A tryptophan on a β-strand was the most distinctive residue of the site, a patch of strands and loops on (R)-mandelonitrile lyase from Pseudomonadota. A helical minibinder of 63 residues was modelled against it.

Target sequence: VFFVCAYIYSYPSFSQKSEVSIVNDNTTTTTSKPTIIGSPKIFTGAVFIDPIFSSQNNREYEMAKVTFLPGSHSNWHSHPGGSTMYITDGLGWTQIEGQPKKILHVGDVVWTPPGVRHWHGATDKNAMTHIVINGLKNNSVVIWNEPVTSQEYLGK

Starting binder sequence: MMEEKIRKEIRKIVKEFAKNGRMRSAAEMRVADIMEANGLSDEEFQKAQEELREIYKEAEEEQ

Predicted starting complex, target first:
């Protein structure tokens, strides 16, 4: 009886039973946050964004995990504070404006300097997942531009 | 141009995201969904992004 009561006080939801986050005394540890579905204004196809951390607590950058299903990709966009992308799974494509499309492989790290227009996503046959770190500058981490056309996405 | 009622809805949502320390890109995604649901064009979305940044800045300064 006593053990049951203590358990109830410690865990306010059903997903809470054994998943209590451990918080460091002098730092923060975050639990996973809800997945965000990519907007059709910003992405083509199915894209999922898993937030990791925001630009709070003296961090001037944010971090997320982004998953692209086959055929999905971002609009053209740029990052006022630059963007670092680390490919964790699958096979992707990326293109810097004015350059040829490039293949993204697991383990690749791509730095996109401030103001450079680019896009990225999965290939037409394979899903792709990456971690992204975007710097904050001028109160912004991203400037979204026009959709990438099918010709641009599939071209060489 | 955004209709004023849509602008007010967006401002309310952005303030809530800023208050709760959510990612800026997540607030922008939510706003893009609202604009899509209300039939705003891609061009209107492009022009609205500067307004979104100012709204976000205002919301953070009110904290």
């Amino acid at each position: 009886v006593f053990f049951v009561c203590a358990y109830i006080y410690s865990y306010p939801s059903f997903s809470q039973k054994s998943e209590v986050s451990i918080v460091n005394d002098n730092t923060t540890t975050t639990t996973s946050k809800p997945t965000i579905i990519g907007s059709p204004k910003i992405f083509t196809g199915a894209v999922f964004i898993d937030p990791i951390f925001s630009s709070q607590n003296n961090r001037e950058y944010e971090m997320a995990k982004v998953t692209f299903l086959p055929g999905s990709h971002s609009n053209w966009h740029s990052h006022p504070g630059g963007s670092t992308m680390y490919i964790t799974d699958g096979l992707g494509w990326t293109q810097i404006e004015g350059q040829p499309k490039k293949i993204l492989h697991v383990g690749d790290v791509v730095w996109t300097p401030p103001g450079v227009r680019h896009w990225h996503g999965a290939t037409d046959k394979n899903a792709m997942t990456h971690i992204v770190i975007n710097g904050l500058k001028n109160n912004s981490v991203v400037i979204w531009n026009e959709p990438v056309t099918s010709q641009e996405y599939l071209g060489k | 141009m955004m209709e004023e009622k849509i602008r007010k809805e967006i401002r309310k949502i952005v303030k809530e995201f800023a208050k709760n320390g959510r990612m800026r890109s997540a607030a922008e995604m939510r706003v893009a969904d609202i604009m899509e649901a209300n039939g705003l064009s891609d061009e209107e979305f492009q022009k609205a992004q500067e307004e979104l940044r100012e709204i976000y800045k205002e919301a953070e300064e009110e904290q």

All structures and binding effects were computed, and none was measured in an experiment. Each mutant carried one replacement in the binder and was compared with the parent, the best design up to that point.

## Mutant 1: S41T

Binder Ser41, in the loop between helices 2 and 3, grazed target Lys41. Threonine left predicted binding essentially unchanged and was not kept. Its contact was equally marginal, so the added methyl group probably had little to engage.

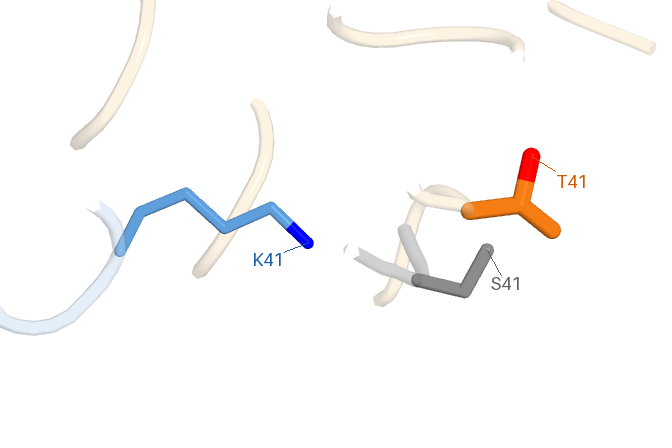
S41T beside target Lys41, with the old side chain in gray, the new one in orange and the target in blue. In every panel, a dashed line is a polar contact in that particular model; the text counts only contacts that most of the models share.

## Mutant 2: A18R

Ala18 in binder helix 1 had no consistent contact with the target. Arginine was predicted to improve binding greatly, and this mutant became the parent. Arg18 only brushed target Gln56, while binder Met29, Asp33 and Arg53 each lost an interaction. The contacts did not explain the gain.

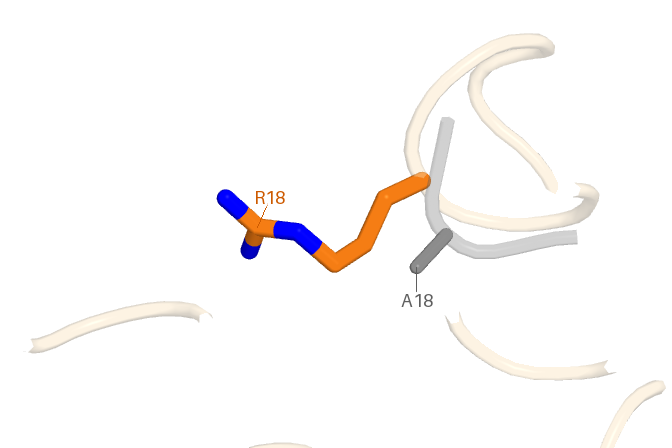
A18R, with no target residue near enough to be drawn.

## Mutant 3: M29N

Met29 in binder helix 2 lay against target Ile36, Gly38, Ser39 and Phe43. The asparagine mutant came out far behind in the prediction. It could not be placed reliably on the target, perhaps because this parent depended on methionine's nonpolar packing.

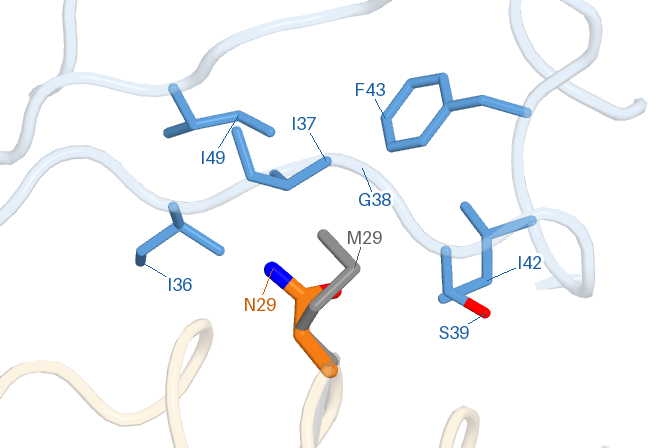
M29N overlaid on the parent's pose, with target Ile36 to Ser39, Ile42 and Phe43.

## Mutant 4: E28L

Glu28, also in binder helix 2, rested against target Val142. Leucine was predicted to impair binding severely. No dependable pose emerged, leaving it unclear why a hydrophobic side chain fared so poorly beside a valine.

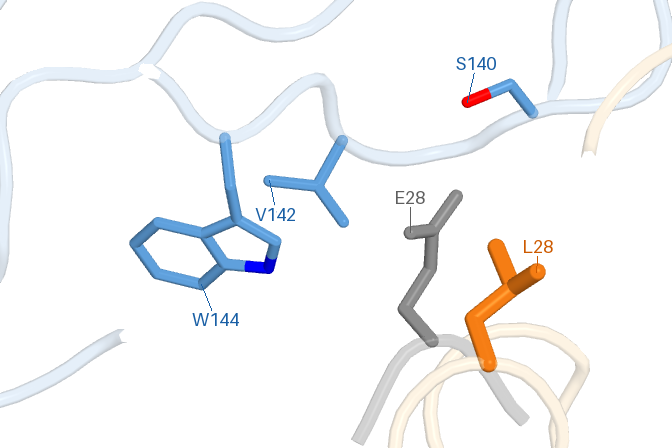
E28L overlaid on the parent's pose, with target Ser140, Val142 and Trp144.

## Mutant 5: A32R

Ala32 in binder helix 2 sat against target Ile42. With arginine there, the design fell far behind in the prediction. Its placement was uncertain; a long, positive side chain may have lacked room, or been repelled by nearby target Lys41.

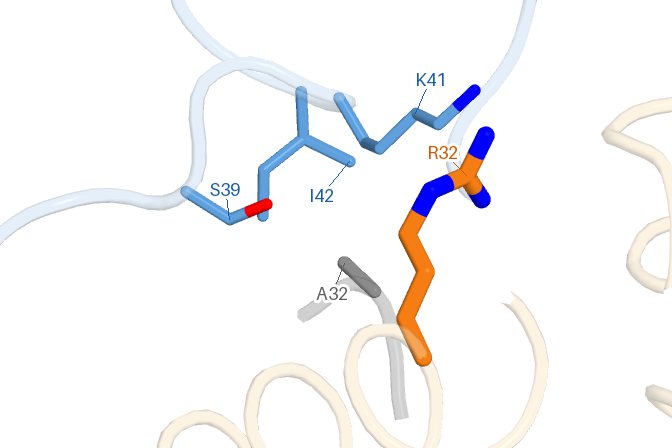
A32R with target Ser39, Lys41 and Ile42.

## Mutant 6: Q49D

Gln49 in binder helix 3 leaned on target Trp144 and hydrogen-bonded to its backbone. Aspartate was predicted to impair binding sharply, and no reliable complex resulted. Being shorter, charged and unable to donate a side-chain hydrogen bond, it probably could not stand in for the amide.

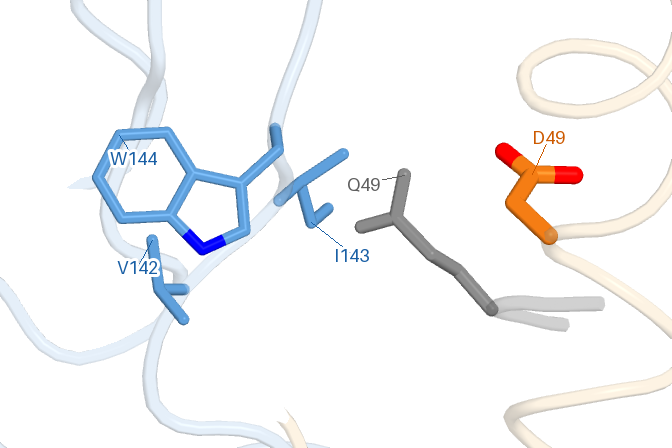
Q49D superimposed on the parent's pose, with target Val142, Ile143 and Trp144.

## Mutant 7: S25K

Ser25, near the start of binder helix 2, hydrogen-bonded to target Glu62 through both backbone and side chain. Lysine came out far behind in the prediction, with no well-defined pose. Its charge complemented the glutamate, but its bulk may have prevented the backbone's close approach.

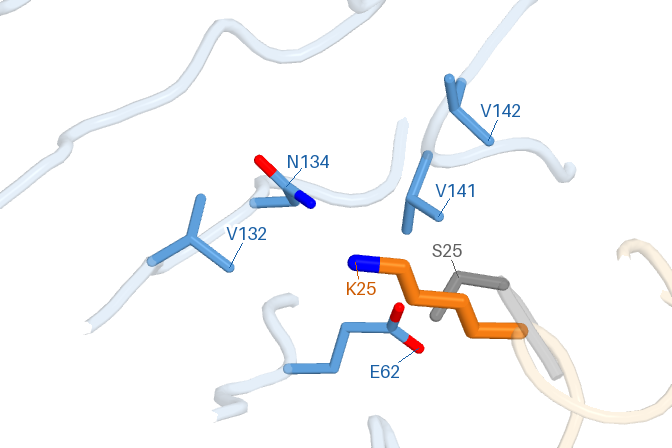
S25K overlaid on the parent's pose, with target Glu62, Val132, Asn134, Val141 and Val142.

## Mutant 8: R24F

Arg24 in binder helix 2 lay along target Leu136 and Val141 and hydrogen-bonded to the backbone of target Asn139, while its own backbone bonded to target Glu62. Phenylalanine was predicted to impair binding greatly. It kept the Glu62 bond and touched Asn139 and Val141, but lost the Asn139 hydrogen bond and the Leu136 contact. Those losses apparently outweighed new packing by binder Met29 and Tyr56.

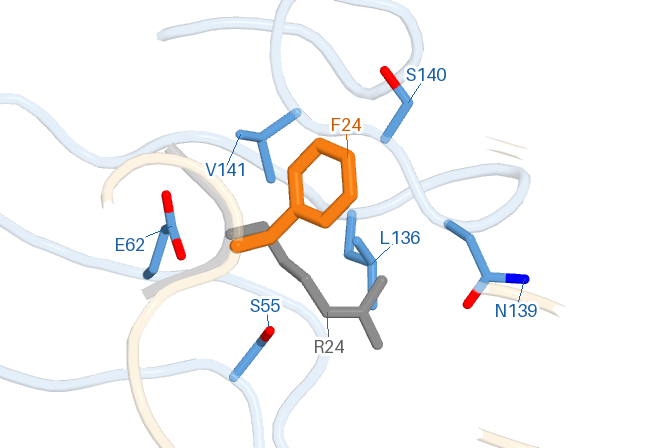
R24F among target Glu62, Leu136, Asn139 and Val141.

## Mutant 9: Q46K

Gln46 in binder helix 3 formed a hydrogen bond with the backbone of target Trp144. The prediction put the lysine mutant behind the parent. Lys46 found no lasting contact, suggesting that a neutral amide suited this stretch of backbone better than a flexible amine.

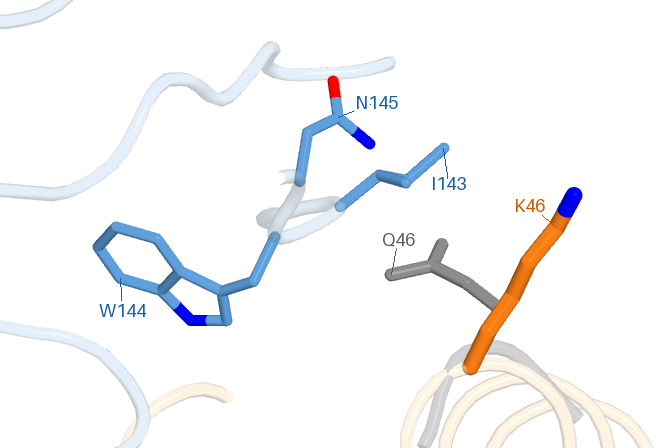
Q46K beside target Ile143, Trp144 and Asn145.

## Mutant 10: A32I

Binder Ala32, in contact with target Ile42, was changed to isoleucine. This mutant came out far behind in the prediction. Ile32 reached target Lys41 as well as Ile42, and some contacts formed elsewhere. However, binder Leu40 lost its backbone hydrogen bond to Lys41, and binder Met29 and Glu36 parted from target Phe43 and Pro40, respectively. Together with A32R, this suggested that bulk at position 32 disturbed the fit against the target loop.

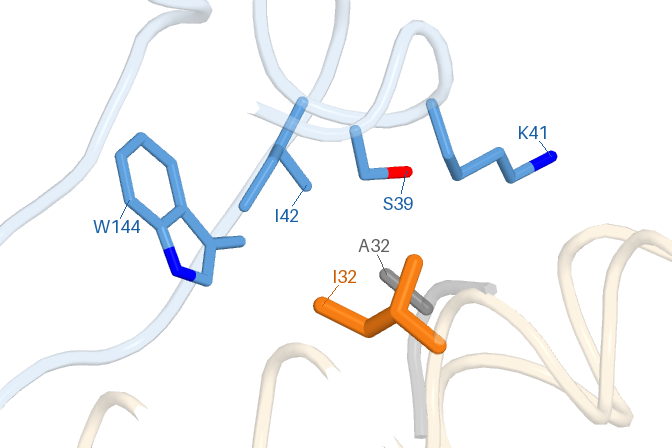
A32I with target Ser39, Lys41, Ile42 and Trp144.

## Mutant 11: R24M

Methionine replaced binder Arg24, which contacted target Glu62, Leu136, Asn139 and Val141. The replacement was predicted to impair binding. Like phenylalanine, Met24 kept the Glu62 bond and touched Asn139 and Val141, without the Asn139 hydrogen bond or Leu136 contact. Binder Arg18 picked up target Ser55, Glu60 and Leu136, while helix 2 lost packing against target Pro40, Ile42 and Phe43. Both replacements implied that a nonpolar side chain could not match arginine's combination of reach and a hydrogen-bonding tip.

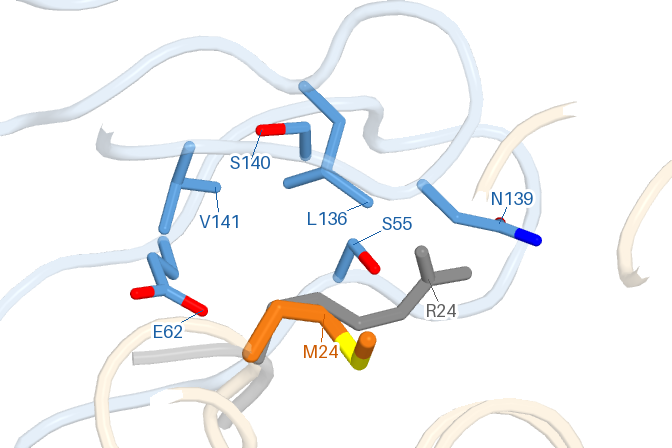
R24M among target Ser55, Glu62, Leu136, Asn139 and Val141.

## Mutant 12: E60F

Binder Glu60, late in helix 3, made only glancing contact with target Asn139. Phenylalanine left the design far behind in the prediction, without a trustworthy pose. So faint an original contact did not account for a loss of this size.

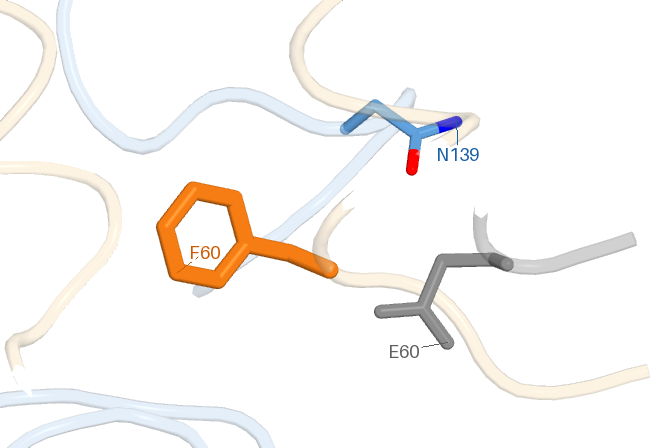
E60F superimposed on the parent's pose, near target Asn139.

## Mutant 13: D33M

Asp33 in binder helix 2 lightly touched target Ser39. Methionine was predicted to impair binding severely, and the binder's position became uncertain. Aspartate had hydrogen-bonded to Ser39 in the starting design, so a short polar group may have mattered more than the parent's contact suggested.

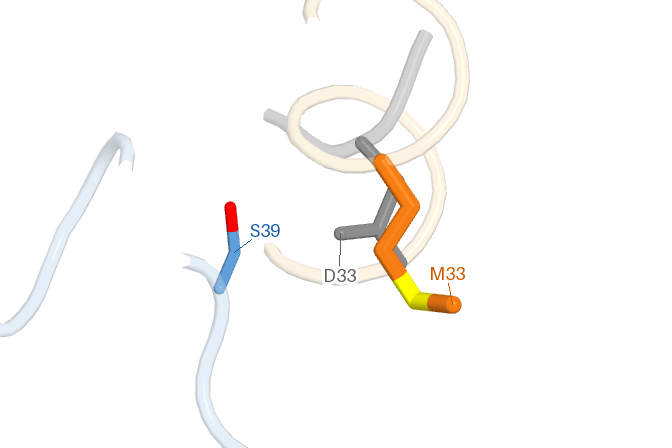
D33M beside target Ser39.

## Mutant 14: S25G

Glycine replaced binder Ser25, whose hydroxyl and backbone both bonded to target Glu62. Mutant and parent came out about level in the prediction, and the parent was retained. Gly25 preserved the backbone bond. Alongside S25K, this suggested that small size mattered more than the hydroxyl.

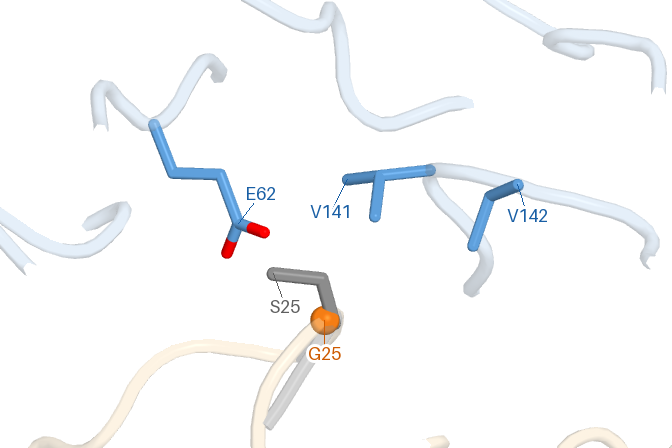
S25G with target Glu62, Val141 and Val142.

## Mutant 15: M35A

Met35 in binder helix 2 skimmed target Lys41. Alanine was predicted to improve binding, making A18R/M35A the parent. Ala35 settled against Lys41, and binder Met29 and Tyr56 gained contact with target Ile42 and Asn139, respectively. The smaller residue may have allowed a closer fit, although the salt bridge from binder Asp42 to Lys41 disappeared.

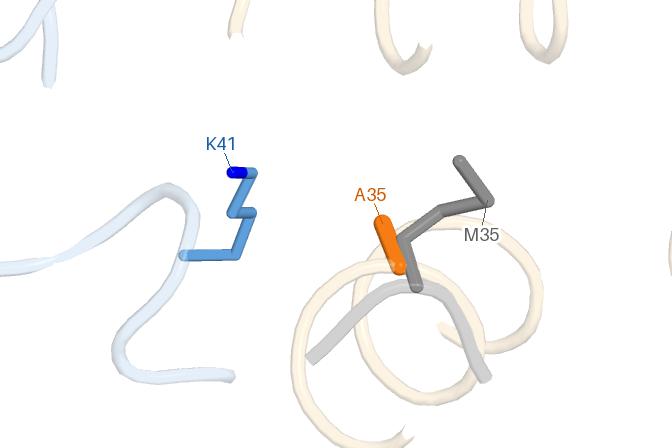
M35A beside target Lys41.

## Mutant 16: M29N

Binder Met29, now touching target Ile36, Gly38, Ser39, Ile42 and Phe43, was again replaced by asparagine. The mutant came out ahead in the prediction and was kept. Asn29 hydrogen-bonded to the backbone of target Ile37 and Ser39 and still rested against Ile42, while binder Tyr56 lost its contact with target Asn139.

The same replacement had fallen far behind in mutant 3, and the two parents differed only by M35A. Alanine at position 35 may have let helix 2 sit where the short amide could reach the target backbone, although the earlier mutant offered no reliable pose for comparison.

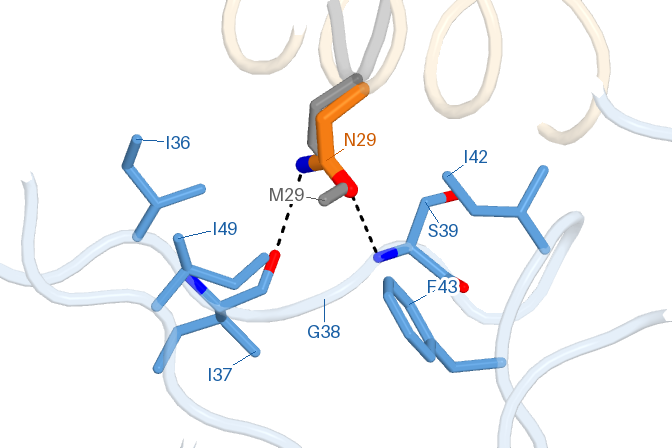
M29N with target Ile36 to Ser39, Ile42 and Phe43.

## The final design

The best design overall was A18R/M29N/M35A. It came out far ahead of the starting binder in the prediction, with a confidently modelled interface.

Final binder sequence: MMEEKIRKEIRKIVKEFRKNGRMRSAAENRVADIAEANGLSDEEFQKAQEELREIYKEAEEEQ

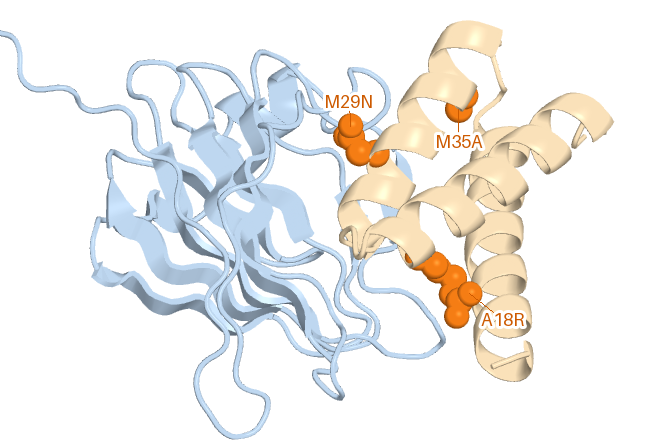
The final complex, with the target in pale blue, the binder in pale orange and the A18R/M29N/M35A side chains as orange spheres.

## What the predictions favored

The predictions favored polar side chains able to hydrogen-bond to the target's backbone: binder Gln46 and Gln49 at target Trp144, and binder Arg24 at target Asn139. Binder Asn29 played this role at target Ile37 and Ser39, but was preferred to methionine only with alanine at binder position 35. Arginine at binder position 18 was strongly favored for reasons the contacts left open.

Small residues were preferred where helix 2 approached the target: serine or glycine at binder position 25, whose backbone joined that of Arg24 in bonding to target Glu62, and alanine at binder positions 32 and 35, against target Lys41 and Ile42. The binder changes to avoid, by these predictions, were bulk at 25 or 32, lysine at 46, aspartate at 49, and hydrophobic replacements of the kind tried at Arg24, Glu28, Asp33 and Glu60.